The target is the phage tail tape measure protein from Ligilactobacillus saerimneri, possibly a single domain of it.

Target sequence: MDTGLRKVINSLVSAVKNIDNKNSVLGKLGIRKNEIVDANGNLKSLTDITGVLNKYTQDMNRAEKNAVLNALDYFCYLFFGKIL

Starting binder, an antibody Fv with a heavy chain (HC) and a light chain (LC), each numbered sequentially: VH: EVQLQESGPSLVKPSQTLSLTCSVTGDSITSDYWSWIRKFPGNKLEYMGYINFYGNTYYHPSLKSRISITRDTSKNQHYLQLSSVTTEDTATYYCANGDFDYWGEGTLVTVSA VL: DIVLTQSPATLSVTPGDSVSLSCRASQSVLDDLHWYQQKSHESPRLLIKYASQLESGIPSRFSGSGSGTDFTLSINSVETEDFGMYFCQQSFATPLTFGGGTKLEIK

The two are predicted to dock like this:
């Protein structure tokens, strides 16, 4: 596992812990916990989570969207996904 | 203290659009979510949808074709529009914040010919 | 949609009794289950958030427990002001859903 992917996974785990805080990154988006974790609380695949983030950010202006992606370290994932 | 107040017509005819306003005082509407909930005769509560911190909306799937939630940050208000109403849309309509710890007083809307 | 089933539908008690209200989810909602009180002609009032966290300003005779699919609201020594409707609500999945309610009434 490369450093960029690990960093994104760690950021998502941290973000899920804070989703109940409405002022957190995921809290402000209104994402429901079941879209990011399964019924056992395990993180869903990055592909699924990327789809959820696109759904909740598609109408944002560029600055807002970049702020969300940066807070989740998603630029590292998107960069590596572009290579793949 | 945050306070919410619903306003709008109490009687709407079938096929018309129900339009309600939620006025918020004590905090900026950009600092929270804003939800619409309705309570039918018989005490059934239905979550209708919300508008988030960024102005993006989520709607209950059964209402998605008929509902619109918008906001006006300069007036500190958010709005519900429900089109093509029927008598089954008769309910008390509430606005609330994202954590549901602040609720408006509710407004009864009757849909009747 | 996650269905929340509340039981009993009606609970008749005398002030001073201790009671428990049940909410059962059709699938796990982890701890994302909240409890509300609604008295006649009033708006819902949040009592318990995230299964067991007492909301600020709510009397300590109210408590919540459970996780996953089975949740309980307990009222230790019911007071006359506690009579009314009680609803559970889940915030785990969209759409957010409410239970059908339990009516707490004087015997």
């Amino acid at each position: 596992m490369d450093t960029g992917l690990r960093k994104v996974i760690n950021s998502l785990v941290s973000a899920v812990k804070n989703i109940d805080n409405k002022n957190s990154v995921l809290g402000k988006l209104g994402i429901r916990k079941n879209e990011i974790v399964d019924a056992n609380g395990n993180l869903k695949s990055l592909t699924d989570i990327t789809g959820v983030l696109n759904k909740y950010t598609q109408d944002m202006n560029r600055a807002e969207k970049n702020a969300v992606l940066n807070a989740l370290d998603y630029f590292c994932y998107l960069f590596f996904g572009k290579i793949l | 203290e945050v306070q919410l107040q619903e306003s709008g017509p109490s009687l709407v005819k079938p096929s018309q659009t129900l339009s309600l306003t939620c006025s918020v005082t004590g905090d900026s509407i950009t600092s929270d979510y804003w939800s619409w909930i309705r309570k039918f005769p018989g005490n059934k509560l239905e979550y209708m949808g919300y508008i988030n911190f960024y102005g993006n909306t989520y709607y209950h799937p059964s209402l998605k074709s008929r509902i619109s939630i918008t906001r006006d940050t300069s007036k500190n208000q958010h709005y519900l529009q429900l089109s093509s109403v029927t008598t089954e849309d008769t309910a008390t309509y509430y606005c609330a914040n994202g954590d549901f710890d602040y609720w408006g007083e509710g407004t009864l809307v009757t849909v009747s010919a | 949609d996650i269905v929340l089933t509340q039981s009993p539908a009606t609970l008749s008690v005398t002030p001073g009794d201790s009671v428990s209200l049940s909410c059962r989810a059709s699938q796990s909602v982890l701890d994302d289950l909240h409890w509300y009180q609604q008295k006649s002609h009033e708006s819902p009032r949040l009592l318990i958030k995230y299964a067991s966290q007492l909301e600020s300003g709510i009397p300590s005779r109210f408590s919540g427990s459970g996780s996953g699919t089975d949740f309980t609201l307990s009222i230790n020594s019911v007071e006359t002001e506690d009579f009314g409707m009680y609803f559970c609500q889940q915030s785990f999945a969209t759409p957010l859903t409410f239970g059908g309610g339990t009516k707490l009434e004087i015997k």

Everything below is computed, not measured: a structure prediction model's judgement of the interface, rather than a laboratory assay, decides each outcome.

## Variant 1: HC D32E

Can you tell me whether HC D32E, an edit in CDR-H1 of the starting design, improves or worsens predicted binding to the target?

Result: Worsens it, by a large predicted margin, so the starting design remains the best so far. HC Asp32 rests against target Lys22 and forms a salt bridge with it. The model finds no reliable placement for the Glu32 variant, so its new contacts can't be read. Glu keeps the negative charge, so lost charge is not the reason, and the old contacts alone don't explain the drop.

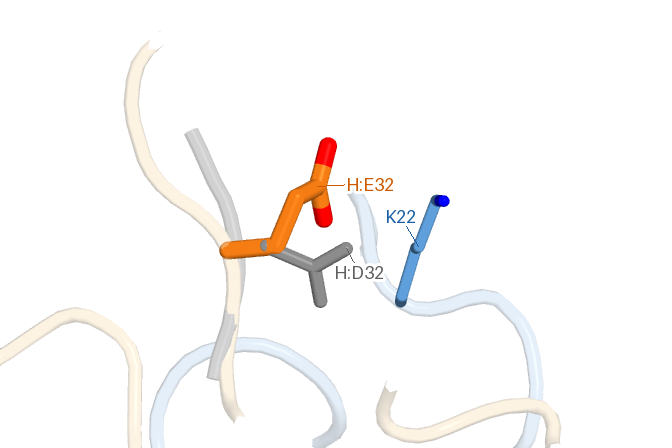
HC D32E near target Lys22, with the old side chain in gray, the new one in orange and the target residue in blue. Each close-up shows one of several predicted models, with close polar atoms joined by dashes; the text follows the consensus of the predictions, so the two can differ.

## Variant 2: HC F53N / LC Y50M

Can you please tell me, is the HC F53N / LC Y50M variant predicted to be better, worse, or the same as the best design so far for binding the target?

Result: Worse, and by a wide predicted margin; neither edit is kept. HC Phe53, in CDR-H2, lies against target Lys22 and Lys28. LC Tyr50, in CDR-L2, lies against target Asp20. No trustworthy pose emerges for the pair. Asn is small and polar where Phe offered a broad aromatic face, which may matter, but the two edits can't be separated here.

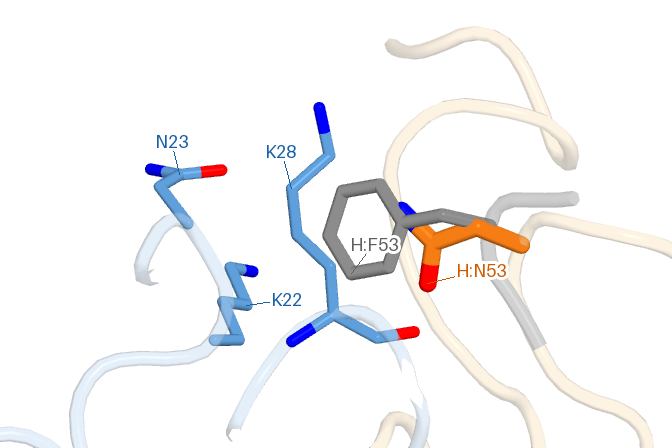
HC F53N, one of the two edits, with target Lys22, Asn23 and Lys28.

## Variant 3: HC F53Y / LC T94P

With respect to the target, is the HC F53Y / LC T94P variant of the binder predicted to bind more tightly than the best design so far?

Result: No; predicted binding is far weaker, and the best design stays as it was. HC Phe53 covers target Lys22 and Lys28, while LC Thr94, in CDR-L3, sits against target Arg32. The model again can't place the variant with confidence. Tyr differs from Phe by only one hydroxyl, and Pro is a more rigid residue than Thr, but nothing shows which edit does the harm.

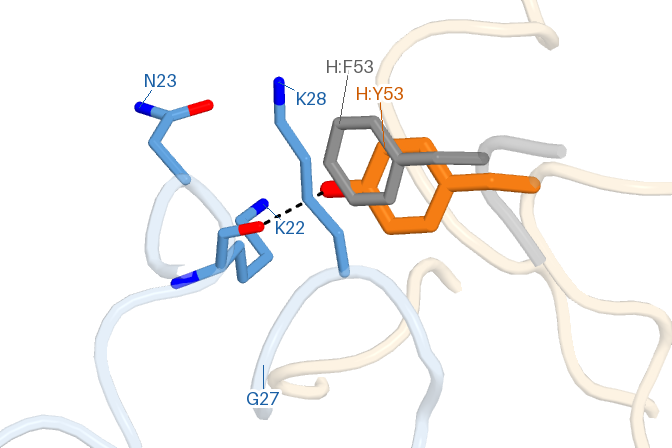
HC F53Y, one of the two edits, with target Lys22, Asn23, Gly27 and Lys28.

## Variant 4: HC N56K / LC Y50H

Is HC N56K / LC Y50H expected to increase the affinity of the binder for the target?

Result: Yes, an increase is expected, and both edits are carried forward into a new best design. In CDR-H2, the HC Asn56 side chain hydrogen-bonds to the backbone of target Tyr56; Lys56 instead forms a salt bridge with target Asp59. In CDR-L2, LC His50 still lies against target Asp20, as Tyr50 did. The new pairing of opposite charges at HC 56 probably helps, though the share owed to each edit is unknown.

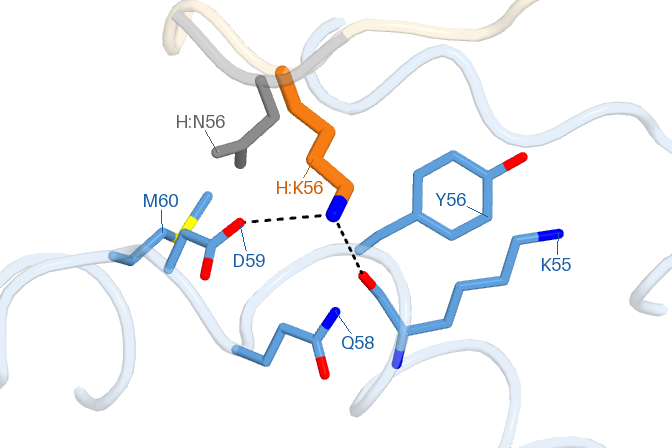
HC N56K, one of the two edits, with target Lys55, Tyr56, Gln58, Asp59 and Met60.

## Variant 5: HC D32N / LC S28F

Can you tell me whether HC D32N / LC S28F improves or worsens predicted binding to the target?

Result: Worsens it, with a large predicted loss, so neither edit is kept. HC Asp32 has its salt bridge with target Lys22, and LC Ser28, in CDR-L1, only grazes target Ala39. The variant's pose is too uncertain to read. Asn has no charge to offer Lys22, a likely handicap, but the bulky Phe28 arrives at the same time and could also be responsible.

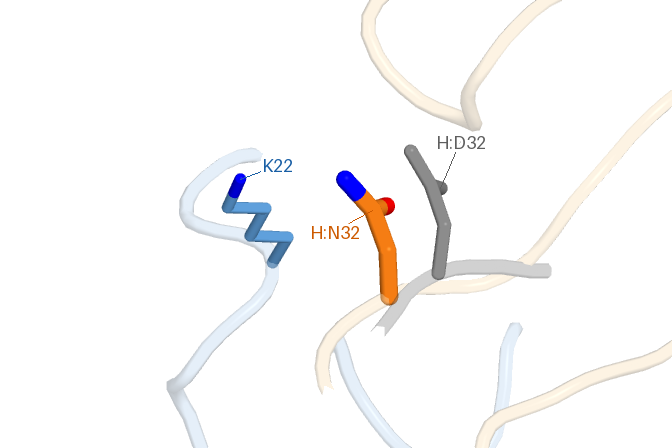
HC D32N, one of the two edits, with target Lys22.

## Variant 6: HC D101E

Can you please tell me, is the HC D101E variant predicted to be better, worse, or the same as the best design so far for binding the target?

Result: About the same, so the edit is not adopted. HC residue 101 is in CDR-H3 and has no lasting contact with the target as either Asp or Glu. Elsewhere, LC Thr94 gains contact with target Arg32 while HC Tyr58 loses contact with target Tyr56. A neutral outcome is reasonable for an edit that keeps the charge at a position away from the target.

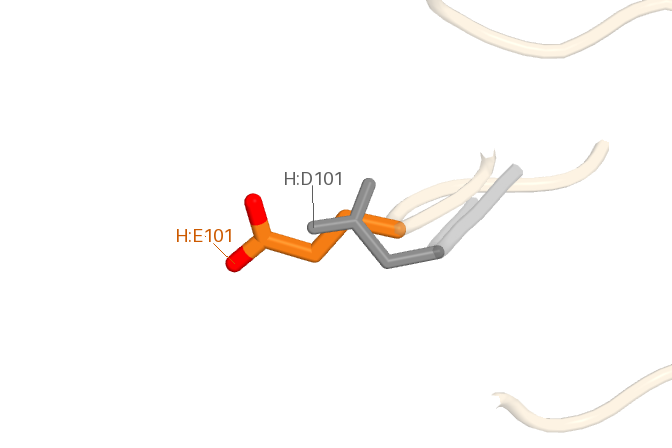
HC D101E, where no target residue is close enough to be drawn.

## Variant 7: HC Y54K / HC K56L

With respect to the target, is the HC Y54K / HC K56L variant of the binder predicted to bind more tightly than the best design so far?

Result: No; binding is predicted to be much weaker, and the best design is unchanged. Both edits fall in CDR-H2. HC Tyr54 lies over target Lys28, Leu29 and Met60, and HC Lys56 holds the salt bridge with target Asp59. The new contacts can't be read because the pose is unreliable. Leu56 can't pair with Asp59, and Lys54 would bring positive charge towards Lys28, so either edit might contribute.

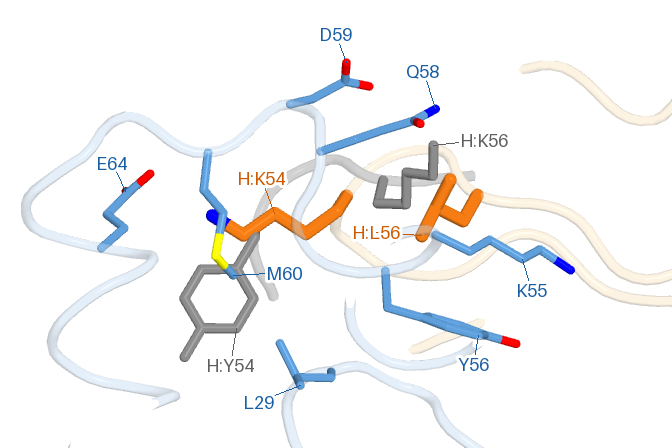
HC Y54K and HC K56L with target Leu29, Lys55, Tyr56, Gln58, Asp59, Met60 and Glu64.

## Variant 8: HC K56E / LC F92E

Is HC K56E / LC F92E expected to increase the affinity of the binder for the target?

Result: No; a decrease is expected, and the edits are dropped. Here the binder settles in a different pose. HC Glu56 has no steady contact, where Lys56 had its salt bridge with target Asp59. LC Phe92, in CDR-L3, had been lying on target Lys33 and Asn34 and sharing backbone hydrogen bonds with them; Glu92 now contacts target Thr3, Gly4 and Leu5. Placing Glu near Asp59 would set like charges together, which may help push the binder out of its earlier position.

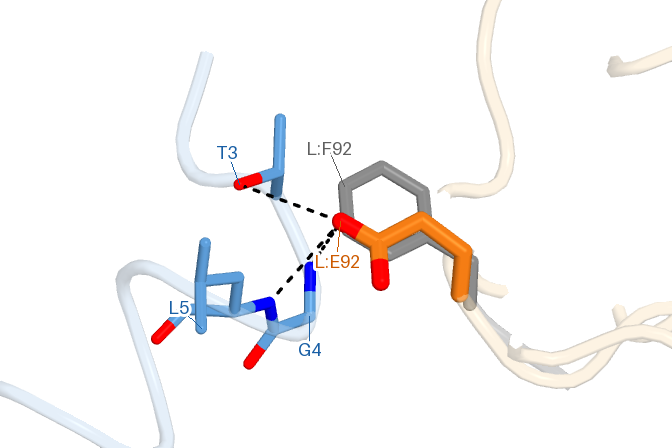
LC F92E, one of the two edits, with target Thr3, Gly4 and Leu5, the old binder laid onto the new pose.

## Variant 9: HC Y50L / LC L30R

Can you tell me whether HC Y50L / LC L30R improves or worsens predicted binding to the target?

Result: Worsens it, and the predicted loss is large; the best design stands. The side chain of HC Tyr50, in CDR-H2, hydrogen-bonds to the backbone of target Gly30 and rests on that residue. LC Leu30, in CDR-L1, lies loosely near several target residues, including Lys33. The variant has no dependable pose. Leu50 can't make the side-chain hydrogen bond, and Arg30 could meet repulsion from Lys33, but the edits are not tested apart.

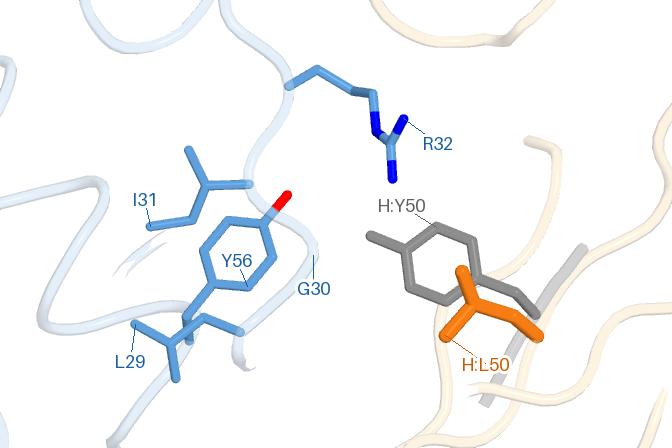
HC Y50L, one of the two edits, with target Leu29, Gly30, Ile31, Arg32 and Tyr56, the variant laid onto the earlier design's pose.

## Variant 10: HC D32Y / LC H50R

Can you please tell me, is the HC D32Y / LC H50R variant predicted to be better, worse, or the same as the best design so far for binding the target?

Result: The same, or very nearly, so the best design does not change. HC Tyr32 still lies against target Lys22 but gives up Asp32's salt bridge. LC Arg50 leaves target Asp20 and comes near target Lys33, a like charge. HC Phe53 also loses its contact with Lys22, while LC Leu30 gains one with target Gly41. On these contacts a loss would seem more natural; they don't explain the neutral result.

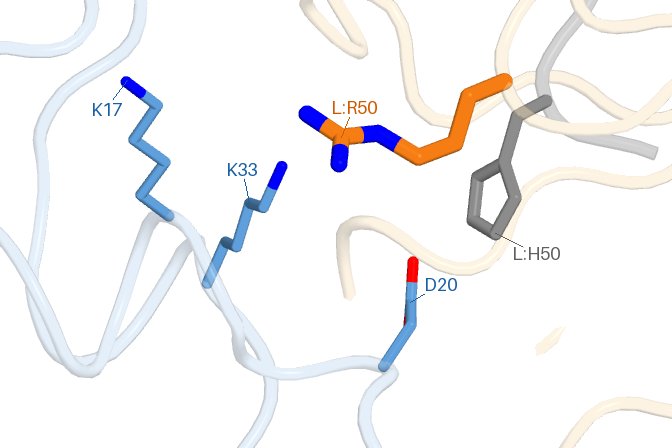
LC H50R, one of the two edits, with target Lys17, Asp20 and Lys33.

## Variant 11: HC Y33L / HC Y50Q

With respect to the target, is the HC Y33L / HC Y50Q variant of the binder predicted to bind more tightly than the best design so far?

Result: Yes, it is predicted to bind far more tightly, and both edits join the best design. HC Tyr33, in CDR-H1, hydrogen-bonds to target Arg32, and HC Tyr50 to the backbone of target Gly30. Their replacements touch the target only lightly: Leu33 along residues 27 to 30 and Lys22, Gln50 at Gly30. HC Tyr58 also loses target Tyr56. In return, LC Thr94 and LC Leu96 now lie against Arg32. Perhaps the smaller side chains let the light chain come closer, but the edits come as a pair and the cause is not certain.

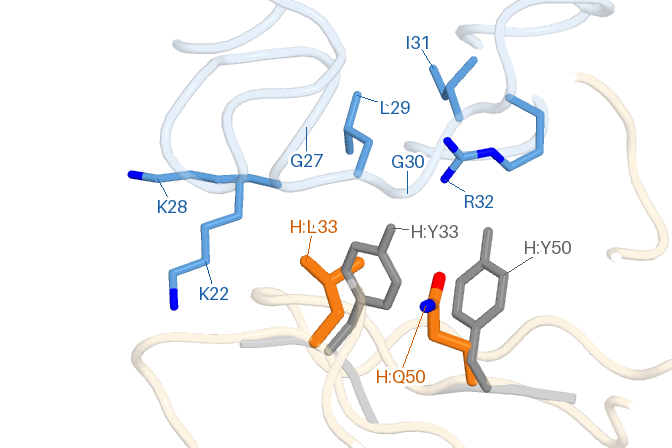
HC Y33L and HC Y50Q with target Lys22, Gly27, Lys28, Leu29, Gly30, Ile31 and Arg32.

## Variant 12: LC D32I / LC S91G

Is LC D32I / LC S91G expected to increase the affinity of the binder for the target?

Result: No; a large decrease is expected, and neither edit is kept. LC Asp32, in CDR-L1, forms a salt bridge with target Lys33, despite lying near the like charge of target Asp20. Ile32 still rests on Lys33, now joined by LC Leu30, but the salt bridge is gone. In CDR-L3, the backbone hydrogen bond from LC Ser91 to target Arg32 is also lost with Gly91. Losing the charge pair is a plausible cause, though not an isolated one.

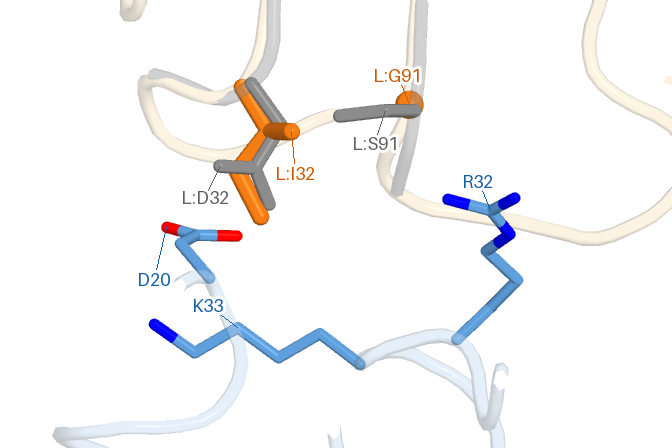
LC D32I and LC S91G with target Asp20, Arg32 and Lys33.

## Variant 13: HC F53E

Can you tell me whether HC F53E improves or worsens predicted binding to the target?

Result: Worsens it, by a large predicted margin, and Phe53 stays. In the best design so far, HC Phe53 covers target Lys22 and Lys28 and shares a backbone hydrogen bond with Lys28. Glu53 gains a salt bridge with Lys28 but loses Lys22 and the backbone bond. HC Tyr54 also loses target Glu64, and LC Leu96 loses target Arg32. With only one edit made, the inference is that a new charge pair doesn't make up for the lost aromatic surface.

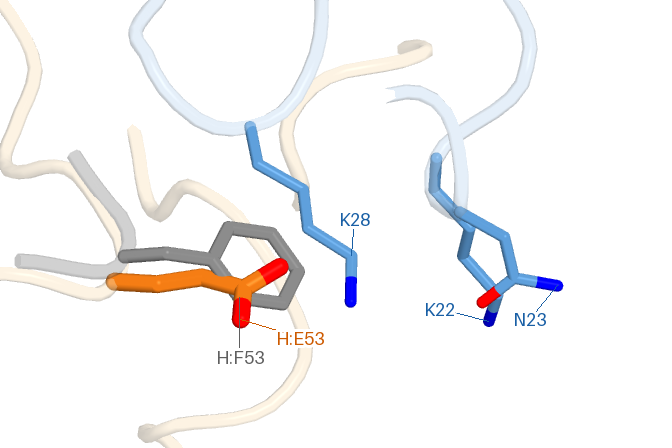
HC F53E with target Lys22, Asn23 and Lys28.

## Variant 14: HC D99Y / LC D32I

Can you please tell me, is the HC D99Y / LC D32I variant predicted to be better, worse, or the same as the best design so far for binding the target?

Result: Worse, by a wide predicted margin; the best design is kept. HC Asp99, in CDR-H3, merely brushes target Asp20. Tyr99 makes more contacts, lying on Asp20 and Lys22 and hydrogen-bonding to the backbone of target Ile19 and Gly27. Meanwhile LC Ile32 again lacks the salt bridge with target Lys33, and LC Ser91 loses its backbone hydrogen bond to target Arg32. Losing the charge pair may outweigh the gains at HC 99, but the pair leaves this open.

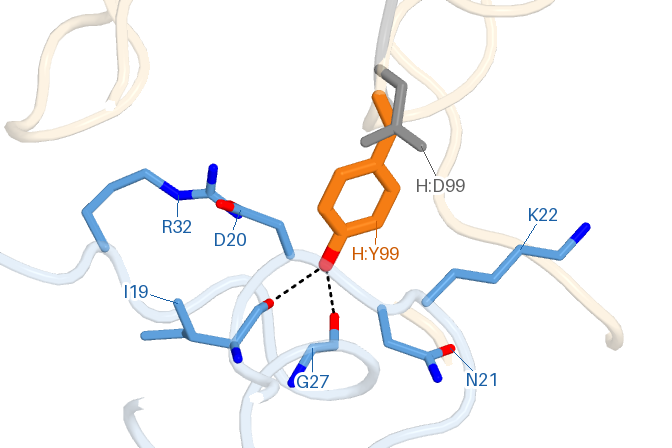
HC D99Y, one of the two edits, with target Ile19, Asp20, Asn21, Lys22, Gly27 and Arg32.

## Variant 15: HC F53W / LC H50N

With respect to the target, is the HC F53W / LC H50N variant of the binder predicted to bind more tightly than the best design so far?

Result: No; predicted binding is far weaker, and both edits are left out. HC Trp53 keeps target Lys28 but loses Lys22 and the backbone hydrogen bond. LC Asn50 holds on to target Asp20 much as His50 did. New polar contacts appear elsewhere, including HC Gln50 with target Arg32 and LC Asp31 with target Lys33, yet HC Asp32 and HC Tyr54 each lose a lysine contact. Trp is larger than Phe and may not fit as well, though LC H50N can't be ruled out.

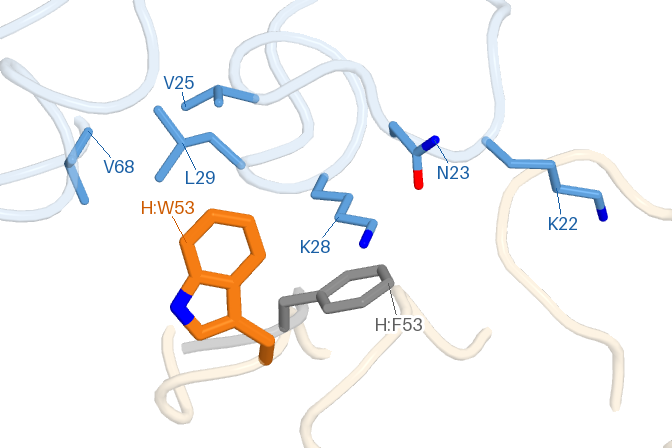
HC F53W, one of the two edits, with target Lys22, Asn23, Val25, Lys28, Leu29 and Val68.

## Variant 16: LC L30A / LC F92Y

Is LC L30A / LC F92Y expected to increase the affinity of the binder for the target?

Result: No; a large decrease is expected, so the best design does not change. LC Tyr92 keeps every contact Phe92 had with target Lys33 and Asn34, including the backbone hydrogen bonds. LC Ala30 loses the light touches Leu30 made on target Lys33, Ala39 and Gly41. HC Tyr54 exchanges target Glu64 for Val68. These are small changes beside so large a predicted loss, and the contacts don't account for it.

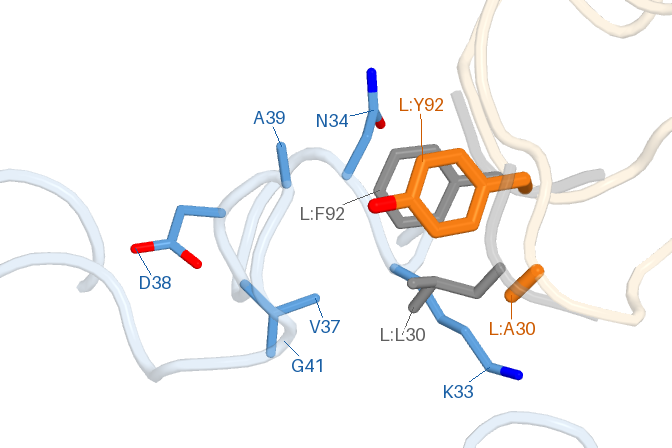
LC L30A and LC F92Y with target Lys33, Asn34, Val37, Asp38, Ala39 and Gly41.

## Variant 17: HC F53N

Can you tell me whether HC F53N, now made alone, improves or worsens predicted binding to the target?

Result: Worsens it, plainly, and Phe53 is retained. Asn53 keeps the backbone hydrogen bond with target Lys28 and still lies against that residue, but it no longer reaches target Lys22. Since nothing else is edited, the loss belongs to this position. The likely reason is that a small polar side chain can't replace the aromatic surface of Phe.

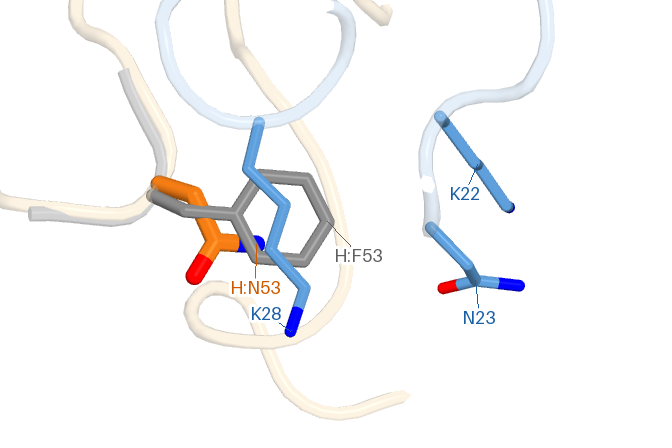
HC F53N with target Lys22, Asn23 and Lys28.

## Variant 18: LC T94D

Can you please tell me, is the LC T94D variant predicted to be better, worse, or the same as the best design so far for binding the target?

Result: Better, and the edit is carried forward. LC Thr94 lies against target Arg32; Asp94 does too, and adds a salt bridge. HC Tyr47, a framework residue, and HC Gln50 now hydrogen-bond to Arg32 as well. Against this, Asp94 sits near the like charge of target Glu35, and LC Ser91 loses its backbone hydrogen bond to Arg32. The new pairing of opposite charges is the probable reason for the gain.

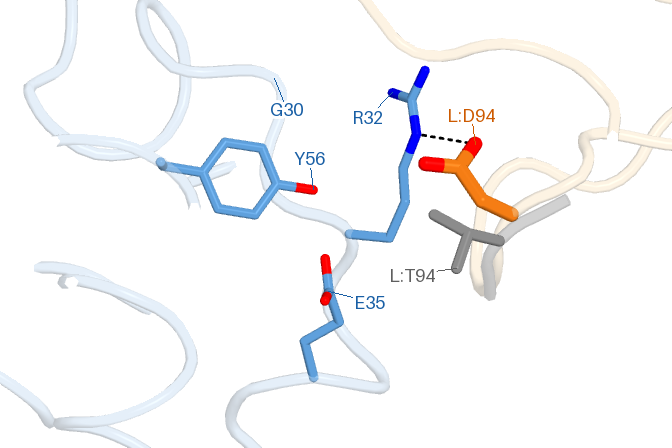
LC T94D with target Gly30, Arg32, Glu35 and Tyr56.

## The overall best design

The last variant is the overall best, predicted to bind far better than the start. It carries HC Y33L / Y50Q / N56K and LC Y50H / T94D.

Final sequence: VH: EVQLQESGPSLVKPSQTLSLTCSVTGDSITSDLWSWIRKFPGNKLEYMGQINFYGKTYYHPSLKSRISITRDTSKNQHYLQLSSVTTEDTATYYCANGDFDYWGEGTLVTVSA VL: DIVLTQSPATLSVTPGDSVSLSCRASQSVLDDLHWYQQKSHESPRLLIKHASQLESGIPSRFSGSGSGTDFTLSINSVETEDFGMYFCQQSFADPLTFGGGTKLEIK

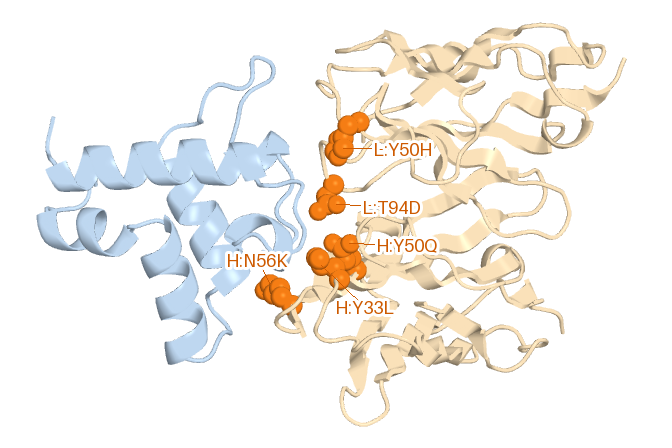
The whole final complex, with the target in pale blue, the binder in pale orange and the side chains that differ from the start shown as orange spheres.

## What this target wants from a binder

The predictions favor a binder that answers the target's positive patch, Lys22, Lys28, Arg32 and Lys33, with acidic and aromatic side chains.

The clearest lesson is at HC 53. Keep Phe there, against Lys22 and Lys28: Asn and Glu each lose when tried alone, and Tyr and Trp appear only in losing pairs. LC 94 is the other position with a clean single test, and it favors Asp, opposite Arg32.

Other lessons are less certain because edits came together. Lys at HC 56 suits target Asp59, and both pairs that remove it lose. Asp at LC 32 suits Lys33, and both pairs that put Ile there lose. Leu at HC 33 with Gln at HC 50 is strongly favored as a pair. At HC 32, Asp is the safe choice, since Glu alone does badly, yet Tyr is tolerated in one pair, so the charge may not be essential. Phe at LC 92 is best left alone, although its losses came with other edits.

Avoid trading the aromatic at HC 53 for a charge or a small polar group, and be wary of setting like charges together, as with an acid near Asp59. Don't expect much from HC 101, which doesn't reach the target. Above all, don't judge a variant by its number of contacts: some that gain contacts are still predicted to bind worse.